# Side-chain replacements in a nanobody against an ArsR family regulator

The starting design is a nanobody (VHH) that rests all three CDR loops on a mostly helical surface of an ArsR family transcriptional regulator from Actinomycetota.

Target: MDVFQAVADPVRRSMVERLADRGEATAGELSELAEQRFGIRQPTASKHLKVLREAGLVTSTVDAQRRVYRLEPGPLDDLAGWAARQTRFWNGRLDALERHLDSDGSTS

Starting nanobody: QLQLVESGGGLVQAGGSMRLSCAASGSIIFLPFGWHRQAPGKQRELVAAIFFRNTGYDDSVKGRFTISRDNTKNTVYLQMNSLKVEDTAVYYCARYSIFDGSIKYWGQGTQVTVSS

Predicted starting complex, target first:
């Protein structure tokens, strides 16, 4: 499974963002995020983590009785390179900025 | 909760150089960042962005400004060369969502004033 398929799902994107923000997270913390934000239960959260792991986006280690997940930089760097080649990310065309600019400059 | 603190602004003569710093309270390795600026009476506008080794610039600063980062210091930089009076603005560091480009966090801003 490639990295693009792995991040197509909003639950998996939220898990990746949390890991990027925090550096690491336990399986329990990621399950809690999934439940709080999306209403999904632990077995489904574990399935999402498996998808991320099989795509190479995360690794885990066991510390005592906790499974701790971390991001792998390589696949995410590949995604960043693809996004840059598509130019949408770098063109600065955020909806909020464009609405704000349009609203300020619309009257004369 | 990630905090962003800008520094390095001040007064500089046109043609001069200045480096801004954006210190993050946590790891920046996996996160996209950008510099925005707001001149008096104008809207905040994107100046430069960085995500891993990929960078992008507004056409008005391309060739003069360089965005970079130091992952060990959790700091994003904006090197500004050949400064113009038109570059006068408050400069803000921003952290974007990885996947949709929305802004999650803003810094407090640092003033850059370019005098002729």
């Amino acid at each position: 499974m490639d990295v693009f398929q792995a991040v197509a799902d909003p639950v998996r994107r939220s898990m990746v963002e949390r890991l990027a923000d925090r550096g690491e997270a336990t399986a329990g913390e990621l399950s809690e995020l999934a439940e709080q934000r999306f209403g999904i239960r632990q077995p489904t959260a574990s399935k999402h983590l498996k998808v991320l792991r099989e795509a190479g986006l995360v690794t885990s280690t066991v510390d005592a009785q906790r499974r701790v997940y971390r991001l792998e930089p390589g696949p995410l760097d590949d995604l960043a390179g693809w996004a840059a080649r598509q130019t949408r990310f770098w063109n600065g065309r955020l909806d909020a900025l464009e609405r704000h600019l349009d609203s300020d400059g619309s009257t004369s | 909760q990630l905090q962003l603190v800008e520094s390095g602004g001040g007064l500089v003569q046109a043609g001069g150089s200045m480096r801004l710093s954006c210190a993050a309270s946590g790891s920046i390795i996996f996160l996209p960042f950008g510099w925005h600026r707001q001149a008096p009476g104008k809207q905040r506008e994107l100046v430069a962005a960085i995500f891993f080794r990929n960078t992008g610039y507004d056409d008005s600063v391309k060739g003069r400004f360089t965005i970079s980062r130091d992952n060990t210091k959790n700091t994003v930089y904006l090197q500004m060369n050949s400064l113009k009076v038109e570059d006068t603005a408050v400069y803000y560091c921003a952290r974007y969502s990885i996947f949709d480009g929305s802004i999650k966090y803003w810094g407090q801003g640092t003033q850059v004033t370019v005098s002729s």

Numbering is sequential along each chain, without an antibody scheme. CDR1 sits against target A20 and P73, while CDR2 extends from target P73 to W90, with binder R53 forming a salt bridge to D77. CDR3 pairs with the acidic target residues E17 and D21 and reaches toward V7 and V16. Every structure and outcome here comes from computation, and none has been measured at the bench.

## 1. F52W+R95N

Binder F52 lies against target P73, L76 and D77, and binder R95 forms salt bridges with E17 and D21. The mutant ranks worse, so the start remains the working design. No reliable pose emerges. Losing the positive charge beside the acidic pair is a plausible cause, but the bulkier tryptophan could also contribute.

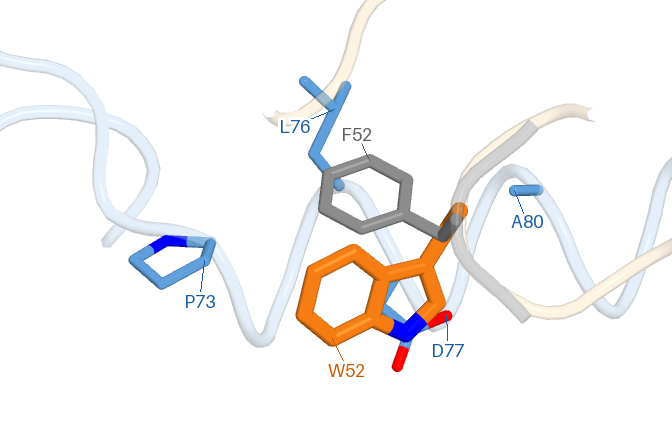
F52W overlaid on the earlier pose near target P73, L76 and D77, with the old side chain gray, the new one orange and target residues blue. Here and below, any dashes link polar atoms that lie close in one sampled model; the text goes by what most predictions agree on, which may be fewer bonds.

## 2. S97G+G101R

In CDR3, S97 hydrogen-bonds to target E17, while G101 has no lasting contact. Computed binding holds roughly level, and the pair is not kept. In a shifted pose, G97 only grazes E17 and R101 meets target F89 and L94, so the gain may offset the loss.

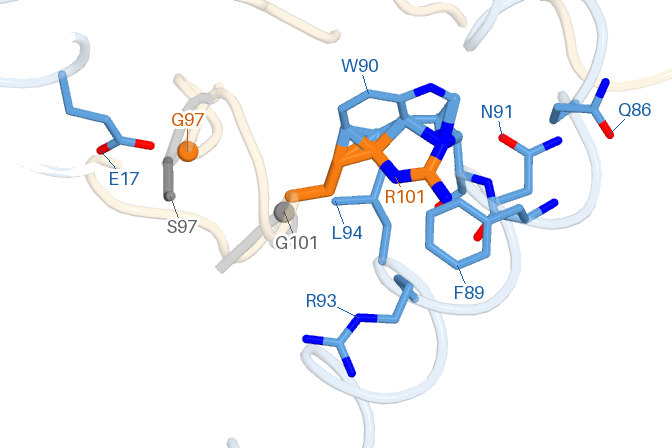
S97G+G101R with target E17, F89 and L94.

## 3. L31Y

L31 in CDR1 rests on target A20. Tyrosine here is predicted to impair binding and is set aside. The mutant cannot be placed with confidence, so contacts offer no explanation.

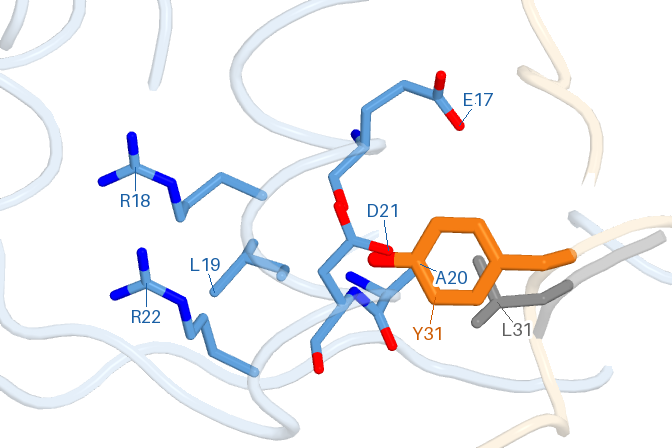
L31Y overlaid on the earlier pose near target E17, A20 and D21.

## 4. I98L+F99Y

Binder I98 touches target E17 and hydrogen-bonds to it through the backbone, while binder F99 nestles among V7, R13, V16, E17 and L79. The pair is expected to hurt and is dropped. Its pose is uncertain. A tyrosine hydroxyl may be costly to bury in that partly nonpolar site, though the altered branching of leucine could matter too.

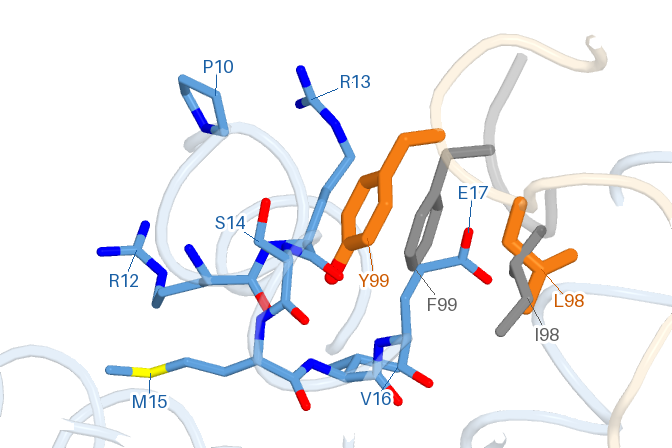
I98L+F99Y overlaid on the earlier pose near target R13, V16 and E17.

## 5. I50Y

I50 in CDR2 only brushes target W90. With tyrosine, computed binding goes down, and I50 stays. There is no dependable pose to interpret, but the larger ring might disturb the nanobody's own packing.

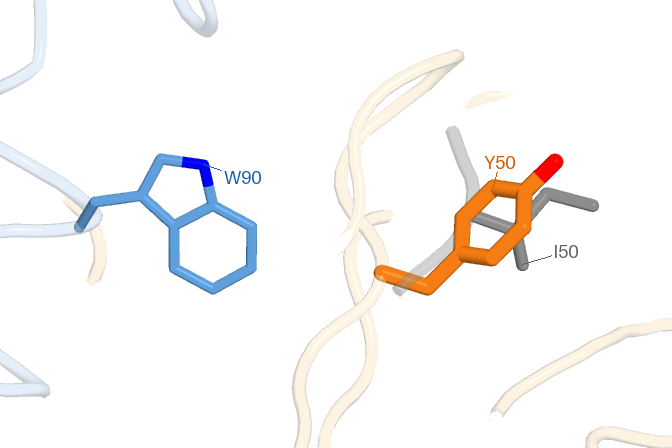
I50Y with target W90.

## 6. S27V

S27 in CDR1 makes marginal contact with target A20. Valine ranks worse and is not adopted. The model settles on no clear pose, and so faint an original contact does not account for the result.

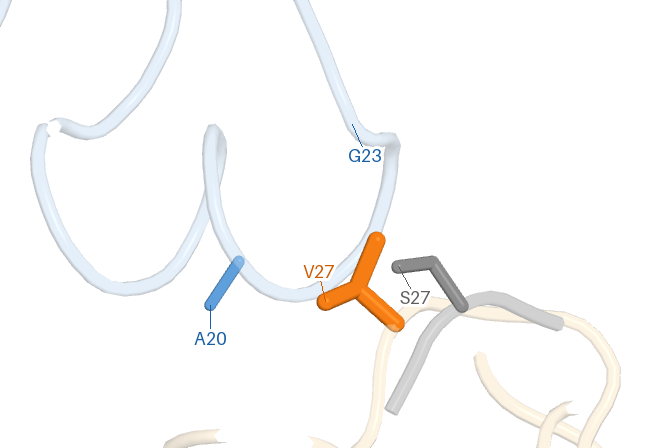
S27V with target A20 and G23.

## 7. F51W

F51 in CDR2 leans on target A80. The replacement is predicted to improve binding, and this mutant becomes the working design. The pose shifts, with W51 touching target L79, A80 and F89. Alanine leaves room on a helix face, and the broader indole probably covers this nonpolar surface more fully.

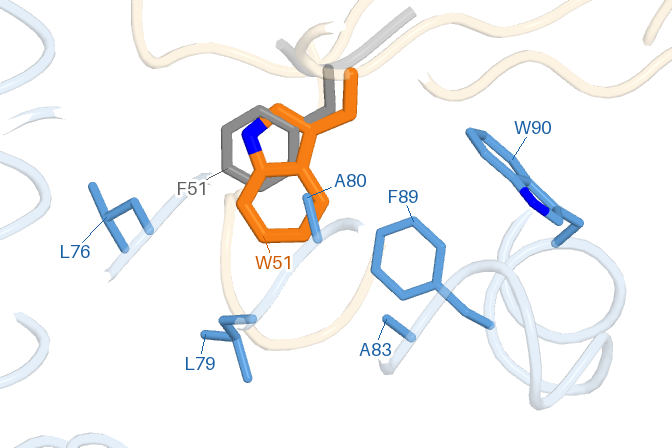
F51W with target L79, A80, F89 and W90.

## 8. S102A

S102 in CDR3 skims target A96. The ranking hardly moves, so serine stays. A102 has no persistent contact, suggesting that the hydroxyl contributes little to the interface.

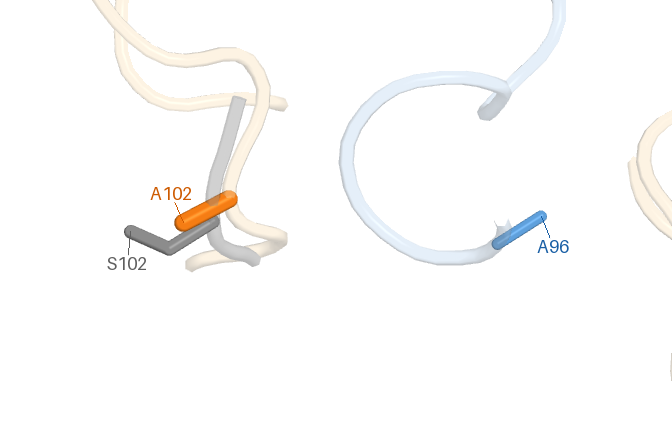
S102A with target A96.

## 9. L31Y+N54H

In the working design, binder L31 touches target A20 and binder N54 touches A84. Computed binding goes up, and both replacements are carried forward.

In a shifted pose, Y31 lies against target A20 and D21, hydrogen-bonding to D21 and the backbone of E17. H54 covers target A80, G81 and A84, with hydrogen bonds to D77 and the backbone of G81. Elsewhere, binder F52 gains contact with P73, while binder L46, R95 and Y96 lose their links to target L94, E17 and R93, respectively.

Both rings offer a flat face and a polar edge, which likely suits small residues flanked by acids. Since L31Y alone ranks worse on the starting design, its effect may depend on W51 or H54, or H54 may outweigh it.

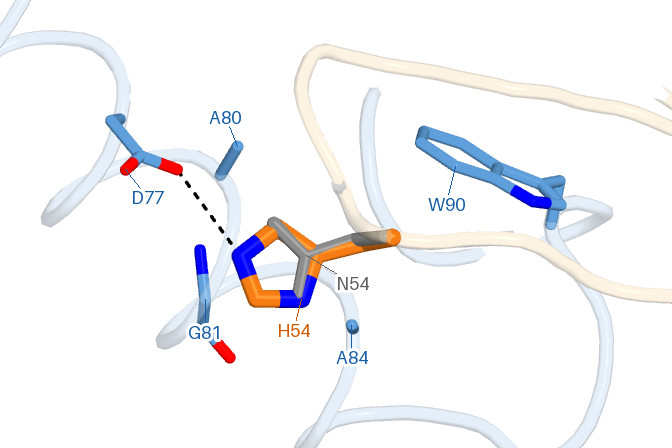
N54H with target D77, A80, G81 and A84.

## 10. F52L

Binder F52 contacts target P73, L76 and D77. Leucine leaves predicted binding about the same and is not kept. L52 holds L76 and D77 but gives up P73. Meanwhile binder W51 reaches target L97, and binder R53 adds packing and a backbone hydrogen bond to D77. A smaller hydrophobic side chain seems adequate, perhaps because its neighbors compensate.

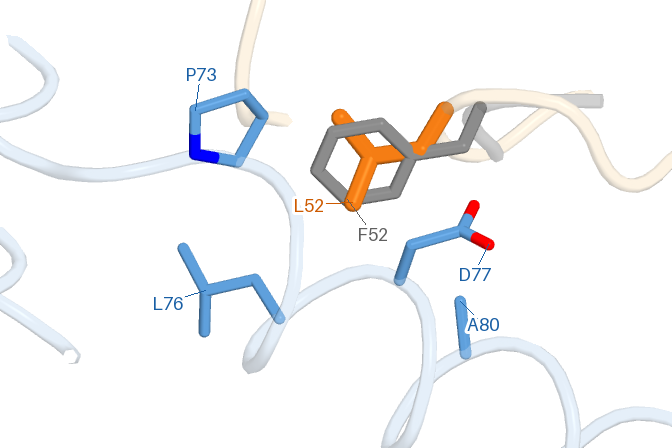
F52L with target P73, L76 and D77.

## 11. F52L+G56K

Binder F52 again starts against target P73, L76 and D77, while binder G56 lies just within reach of F89, W90 and R93. This mutant ranks far worse and is discarded. No trustworthy pose results. Because F52L alone is neutral, the lysine is implicated, at least in this pairing. It may crowd a space that glycine leaves open or repel target R93.

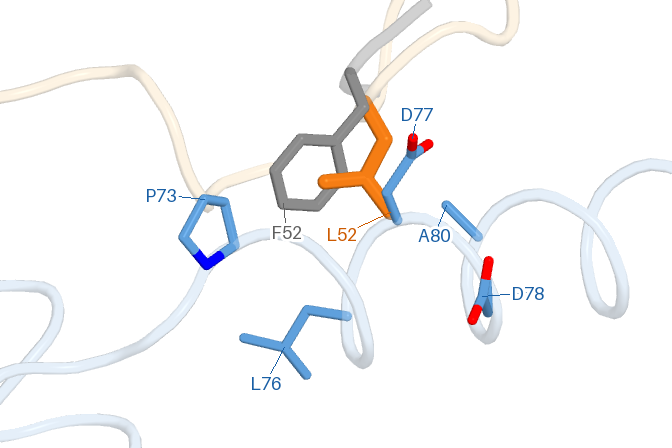
F52L overlaid on the earlier pose near target P73, L76 and D77.

## 12. Y31N+G101D

Binder Y31 covers target A20 and D21 and hydrogen-bonds to E17 and D21, while binder G101 scarcely reaches L94. Little change in binding is expected, and the working design stands.

The pose shifts, leaving N31 only weakly in touch with target E17 and A20. D101 meets target R93 and A96 and forms a salt bridge with R93. Binder H36 gains target L97 and binder I98 regains its E17 contacts, but H54 loses its hydrogen bond to D77. The gains and losses plausibly cancel.

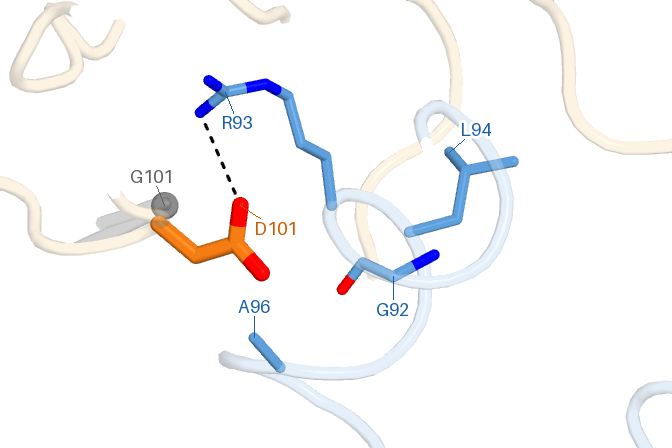
G101D with target R93, L94 and A96.

## 13. W51I+Y57V

Binder W51 now spans target A80, W90 and L94, and binder Y57 grazes F89. Together the replacements are predicted to impair binding, so neither is kept. I51 retains A80 and W90 but loses L94, V57 still grazes F89, and binder I98 picks up target E17. Reduced coverage at position 51 is a likely cause, although Y57V may share responsibility.

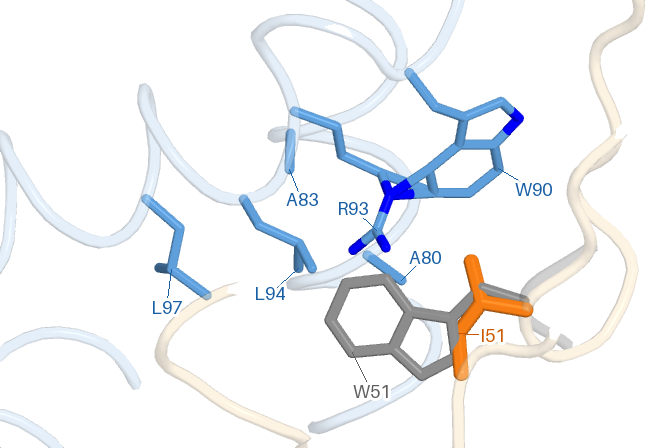
W51I with target A80, W90 and L94.

## 14. F99I

F99 in CDR3 sits among target V7, R13, V16 and E17. Computed binding drops sharply, and phenylalanine stays. I99 keeps only V7 and R13, suggesting that a short, branched side chain cannot fill the space the ring occupies.

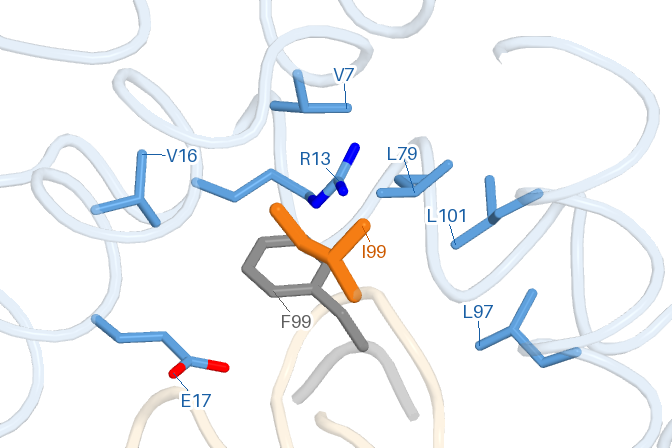
F99I with target V7, R13, V16 and E17.

## 15. F30I

F30 in CDR1 presses against target A20, L71 and P73. Isoleucine is expected to hurt a great deal and is rejected. Yet I30 keeps those partners and adds target L76, while binder Y31 gains a hydrogen bond to the D21 backbone. The contacts do not explain the loss, though the ring's shape may matter.

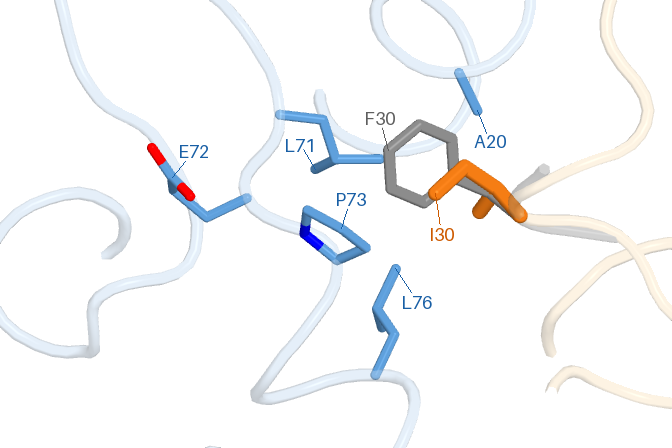
F30I with target A20, L71, P73 and L76.

## 16. I29R+Y96F

I29 in CDR1 has no stable target contact, and Y96 in CDR3 rests on target L94. The mutant ranks better and becomes the working design. R29 reaches target P73, F96 keeps L94, and binder D100 now touches target E98 despite their like charges. The long arginine may add packing, and phenylalanine may suit its nonpolar neighbor, but their effects cannot be separated.

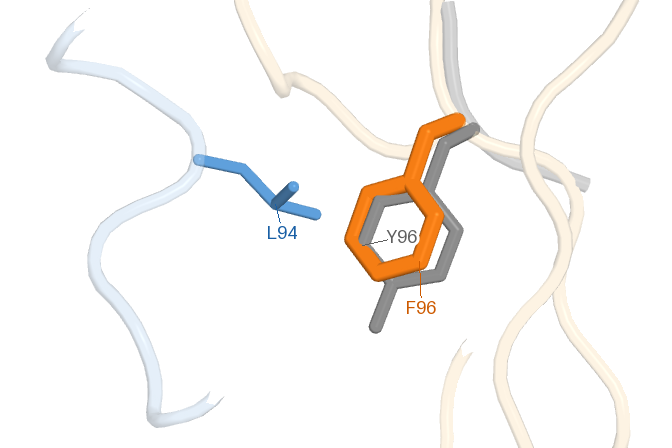
Y96F with target L94.

## The resulting design

The best design overall is I29R+L31Y+F51W+N54H+Y96F. It ranks far better than the start, and its interface is predicted with confidence.

Sequence: QLQLVESGGGLVQAGGSMRLSCAASGSIRFYPFGWHRQAPGKQRELVAAIWFRHTGYDDSVKGRFTISRDNTKNTVYLQMNSLKVEDTAVYYCARFSIFDGSIKYWGQGTQVTVSS

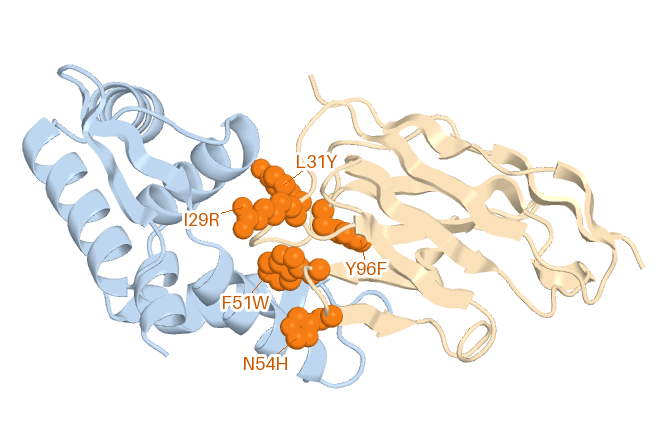
The final complex, with the target pale blue, the binder pale orange and side chains that differ from the start as orange spheres.

## What this target wants from a binder

The predictions favor aromatic side chains on the target's nonpolar patches: binder F30 against A20, L71 and P73, binder W51 against A80 and W90, and binder F99 among V7, R13, V16, E17 and L101. Binder position 52 accepts either phenylalanine or leucine.

Along the target's acidic residues, they favor hydrogen-bond donors and positive charge, with binder Y31 and R95 at D21, and binder R53 and H54 at D77. The support for Y31 with H54, and for R29 with F96, applies to each pair together.

The clearest things to avoid in the binder are isoleucine at 30 or 99 and lysine at 56, at least alongside L52. S27V and I50Y are also predicted to hurt, so a position with little target contact is not necessarily free to change.